# Substitutions in a minibinder against rhomboid protease GluP

The target is the bacterial rhomboid protease GluP.

Target sequence: MKKLVQGKITEKDENDLIEMGKFYFLNGRYDEAIEEFENALKVNPKSADAYFNLGITKEVKNDISSARRMYEKTVQLDPKHKNARKRLDKLIGL

Starting binder sequence: SEERRRAQAKSFRTIKLMIKVIEEIIEDNRERSEAHHDPEDSLKTAASVREAIAFLKRFAAGHDLAPEQRAYIQRKLQEAAGAAERIRRRGQ

All structures and outcomes described here are computed predictions that have not been verified by measurement.

## The contact faces of helices 1 and 2

With K10E+V21I+I25L+E51Q, the predicted affinity of the binder falls relative to the starting design, which remains the parent. Binder K10 forms a salt bridge with target D13, whereas E10, carrying the same charge as the aspartate, finds no lasting partner. I21 and Q51 preserve the earlier contacts, but L25 only grazes target N27. Elsewhere, binder L17 meets target M20 and binder H63 loses its hydrogen bond to target K12. The charge reversal is a plausible cause, though it is not tested alone.

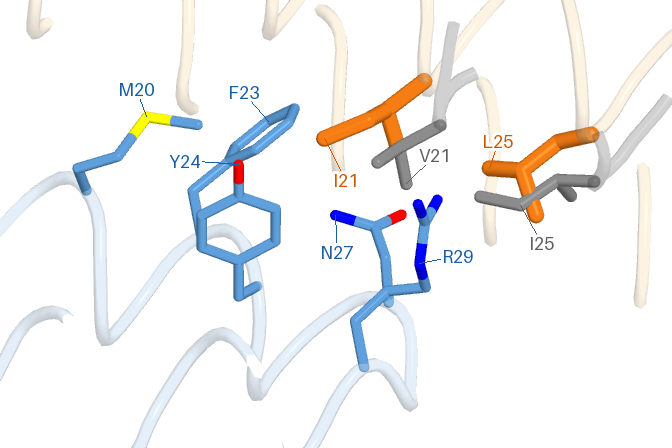
V21I and I25L are shown near target M20, F23, Y24, N27 and R29, with old side chains in gray, new ones in orange and target residues in blue. Throughout, dashed lines are the polar contacts of just the one model drawn; the text counts only contacts that most of the models share.

The predicted outcome of T14F+F55V+G62W+H63K is a large loss of binding. In the parent, F55 lies against target E19, K22, F23 and L26, and H63 hydrogen-bonds to target K12 and D16. A small valine could leave the first patch uncovered, but the candidate cannot be placed reliably on the target, so its contacts offer no explanation.

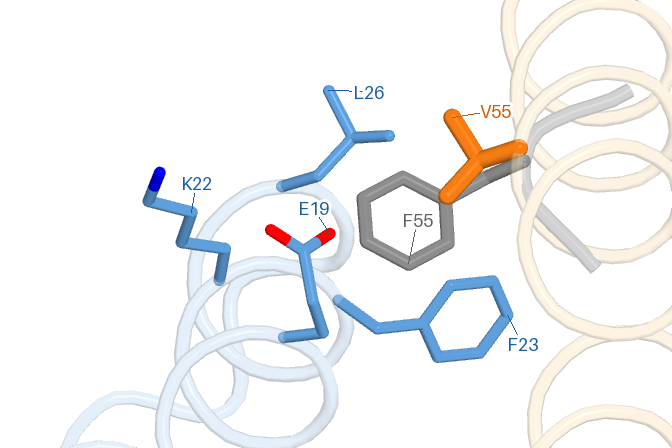
F55V is shown with target E19, K22, F23 and L26.

Our model suggests that K10M+T14I+E24D+I25V hinders recognition of the target. Binder position 10 trades its salt bridge with target D13 for a nonpolar contact with target L4, and the shorter V25 hardly reaches target N27. I14 still rests on target M20, and D24 still pairs with target R29. Losing the charge pair at position 10 may again contribute, and the parent is retained.

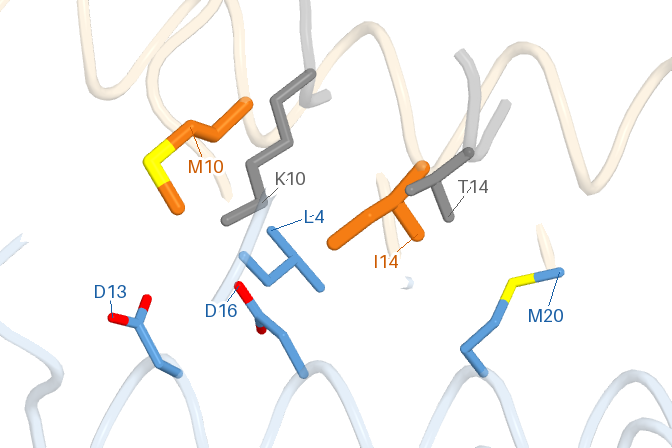
T14I and K10M are shown with target L4, D13, D16 and M20.

From what the model says, A52S likely enhances binding greatly. On helix 2, serine keeps the contact that alanine makes with target F23 and adds a hydrogen bond to target N27. Binder S48, a turn away, now bonds to that asparagine too. A small hydroxyl side chain appears to fit beside the aromatic ring while satisfying the neighboring amide. This candidate becomes the parent.

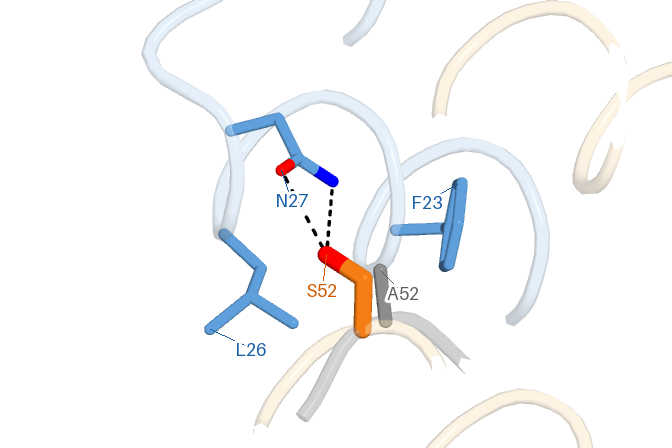
A52S is shown with target F23, L26 and N27.

## Helix 3 and the surroundings of target F23

With E68A, the computed affinity stays about where it was. Binder position 68 lies on helix 3, and neither glutamate nor alanine makes a sustained contact with the target, which probably explains the indifference. The substitution is not carried forward.

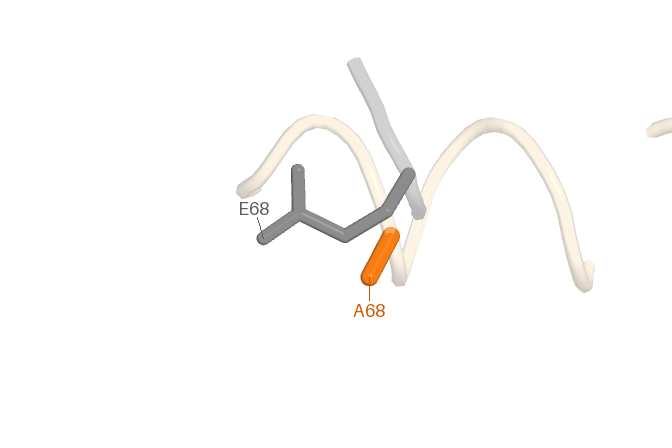
E68A is shown, with no target residue close enough to be drawn.

The modelled outcome of V21D is a large loss of binding. The parent's V21, on helix 1, nestles among target F23, Y24 and N27. Of these, aspartate keeps only F23, although it gains a salt bridge with target R29. Binder H63 also loses its packing against target D16. The new charge pair apparently cannot repay the lost nonpolar contact and the cost of drawing a carboxylate out of water.

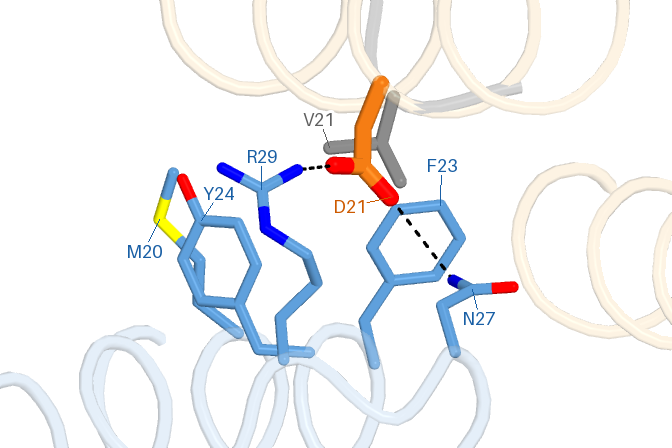
V21D is shown with target M20, F23, Y24, N27 and R29.

Our model suggests that L56V does not appreciably affect recognition of the target. Binder L56, on helix 2, has no persistent partner across the interface, while V56 touches target F23. The added contact brings no evident benefit, and the parent keeps leucine.

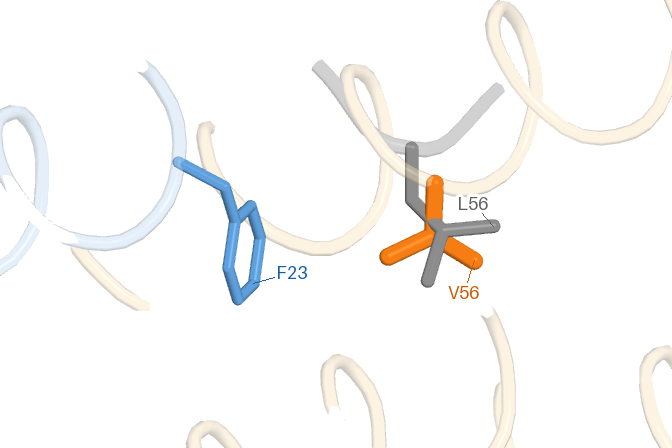
L56V is shown with target F23.

From what the model says, M18W+V21I+I22V+I25Q likely diminishes binding sharply. In the parent, these helix 1 residues form a nonpolar surface over target M20, F23, Y24 and N27. The candidate has no dependable bound arrangement, so crowding by the bulky tryptophan is only one possible cause.

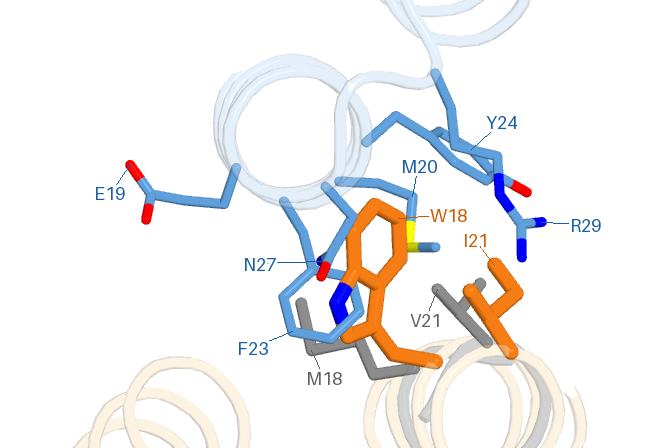
V21I and M18W are laid onto the parent's pose, with target E19, M20, F23, Y24, N27 and R29.

With I22R, the predicted affinity falls steeply. Binder I22 sits against target F23, and with arginine there the model cannot settle on a bound structure. A long, charged side chain is probably a poor replacement for a compact hydrocarbon in the nonpolar cluster around this ring.

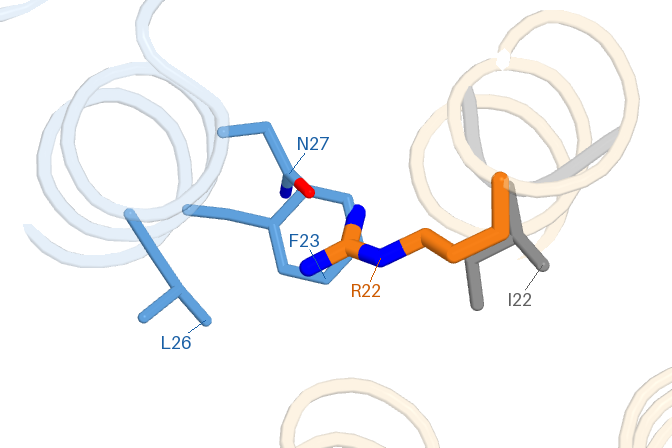
I22R is laid onto the parent's pose, with target F23, L26 and N27.

## The patches near target N27 and D16

The predicted outcome of L17K+I25V+S48L+L56V is a gain in binding. Binder position 48 gives up its hydrogen bond to target N27, and the leucine instead lies across target L26 and N27, while binder F55 loses contact with that target leucine. K17 leans on target M20 as L17 does, V56 meets target F23, and V25 largely withdraws from target N27.

The broader nonpolar surface of L48 is a reasonable explanation, particularly as L56V alone changes little, but no variant isolates it. All four substitutions join A52S in the new parent.

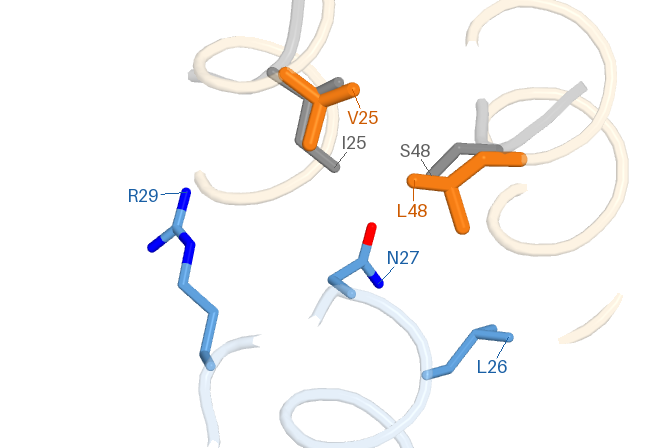
S48L and I25V are shown with target L26, N27 and R29.

Our model suggests that K10R+F55L+F59N+H63F strongly hinders recognition of the target. R10 preserves the salt bridge with target D13. However, where F55 spans target E19, K22 and F23, L55 reaches only the last, and where F59 covers target D16 and E19, N59 merely brushes the glutamate. F63 stays against target D16 but cannot hydrogen-bond to it. These losses together seem to outweigh a renewed contact between binder V25 and target N27.

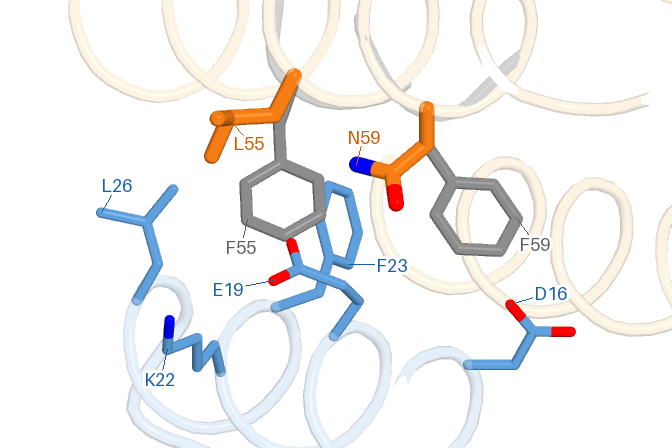
F55L and F59N are shown with target D16, E19, K22, F23 and L26.

From what the model says, E51D likely has no real effect on binding. Binder E51, on helix 2, rests on target L26, and the shorter aspartate scarcely reaches it. That contact appears to contribute little, and the parent is unchanged.

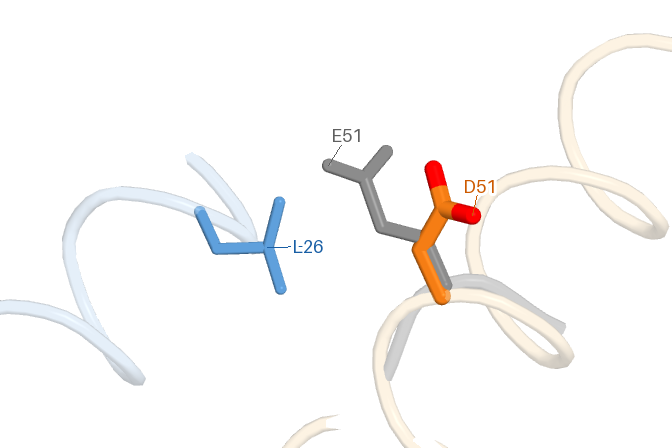
E51D is shown with target L26.

With K17Y+M18I+V21I+F55H, the computed affinity drops far below the parent's. The original residues jointly cover the target from E19 to N27, with binder M18, V21 and F55 all touching target F23. A branched isoleucine at 18 or a more polar ring at 55 could disturb that fit, but the modelled complex is too uncertain to tell.

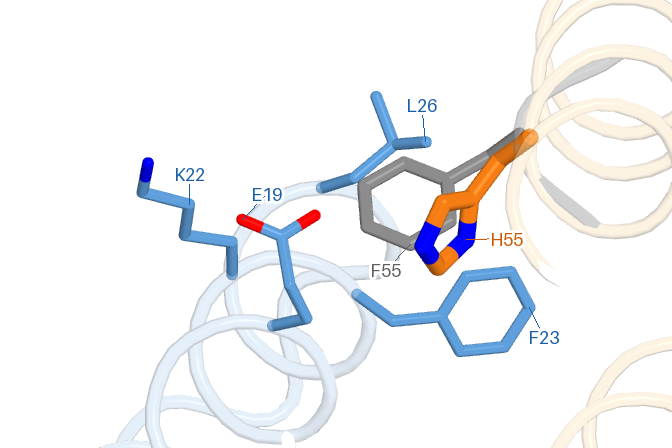
F55H is laid onto the parent's pose, with target E19, K22, F23 and L26.

## The polar edges and the nonpolar center

The expected outcome of V25R is no real change in binding. Binder V25 makes only glancing contact with target N27, whereas arginine forms hydrogen bonds to that residue, including to its backbone. The bonds may just offset the cost of displacing water and ordering a flexible side chain. Valine stays in the parent.

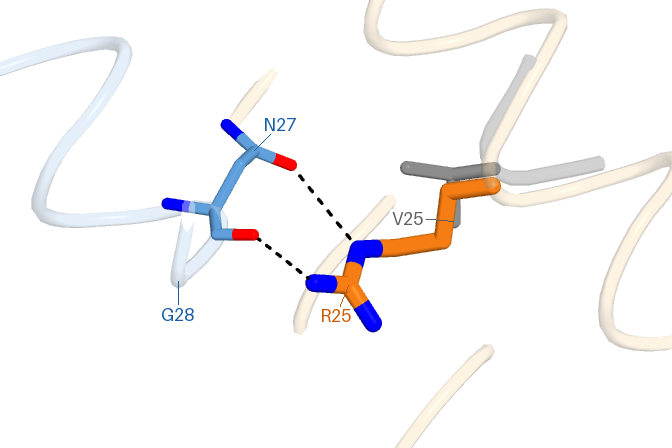
V25R is shown with target N27 and G28.

Our model suggests that T14M+E24Q+F59Y+H63Q leaves recognition of the target about the same. M14 reaches target D16 and M20, where threonine only skims the methionine, but Q24 loses the salt bridge with target R29. Y59 hydrogen-bonds to target D16 and stays against target E19, while loop position 63 moves its hydrogen bond from target D16 to target K12. Binder F55 also regains target L26. Gains and losses may cancel, and none of these substitutions is kept.

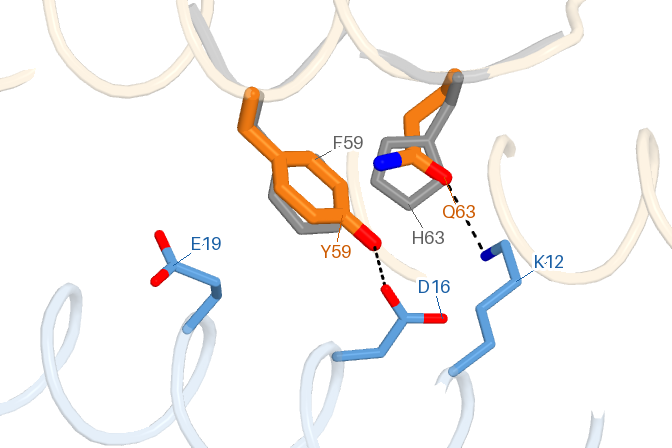
F59Y and H63Q are shown with target K12, D16 and E19.

From what the model says, V21A likely diminishes binding. Valine fills the space beside target F23, Y24 and N27, while alanine makes only faint contact with target F23 and R29. Taken with the larger predicted loss for V21D, this suggests that the position needs both sufficient bulk and nonpolar character.

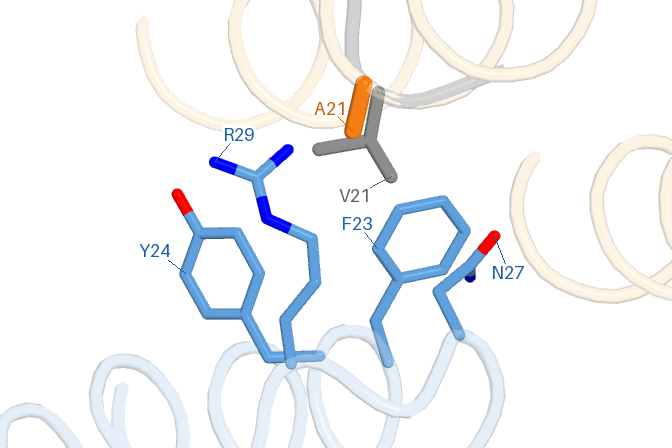
V21A is shown with target F23, Y24, N27 and R29.

With K17F+M18V+V25K+F55Y, the predicted affinity falls greatly. In the parent, M18 bridges target M20 and F23, and F55 covers target E19, K22 and F23. Shortening the first or adding a hydroxyl to the second might spoil the fit, but no trustworthy placement emerges, and the cause remains unresolved.

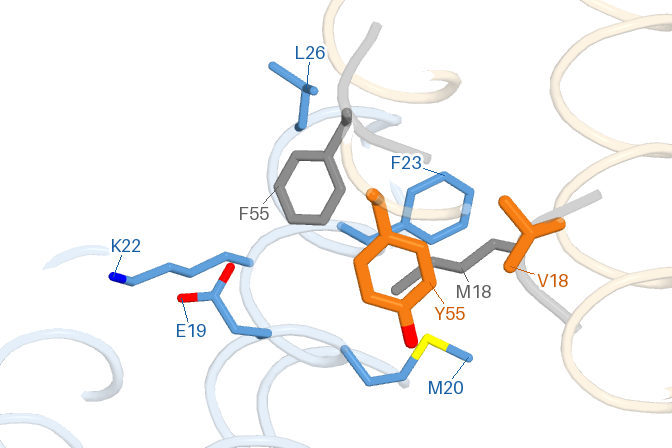
F55Y and M18V are shown with target E19, M20, K22, F23 and L26.

## The interface as a whole

The best design in the series carries L17K+I25V+S48L+A52S+L56V. Its interface is modelled with confidence, and it is predicted to bind far better than the starting design.

Final binder sequence: SEERRRAQAKSFRTIKKMIKVIEEVIEDNRERSEAHHDPEDSLKTAALVRESIAFVKRFAAGHDLAPEQRAYIQRKLQEAAGAAERIRRRGQ

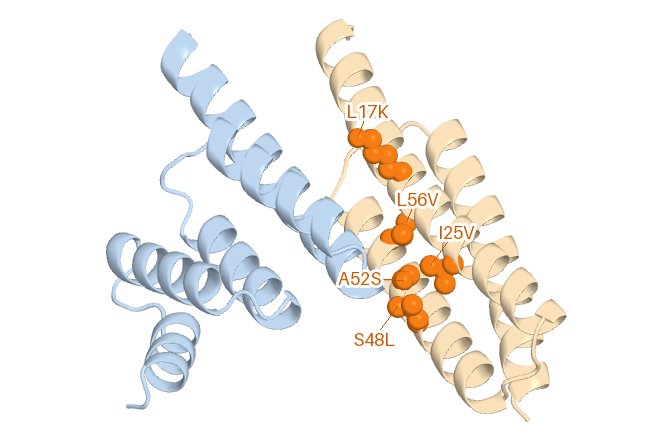
The final complex is shown with the target in pale blue, the binder in pale orange and the side chains that differ from the start as orange spheres.

The predictions favor a binder that surrounds target F23 with nonpolar side chains: M18, V21 and I22 on helix 1, and F55 on helix 2. Beside them, serine at position 52 supplies a hydrogen bond to target N27 and gives the clearest individual benefit. Leucine at 48, covering target L26 and N27, is favored as part of a combination.

Farther out, the preferred design has a positive charge at 10 facing target D13, an aromatic ring at 59 over target D16 and E19, and a hydrogen-bond donor at 63, although the evidence for these comes only from grouped substitutions. Binder positions 25, 51, 56 and 68 tolerate the single changes tried, and extra contacts at 25 or 56 bring no clear gain by themselves.

The predictions argue against aspartate or alanine at 21, arginine at 22, and combinations that replace M18 or F55. They favor keeping the close nonpolar fit around target F23 intact, with a small polar partner for target N27 alongside it.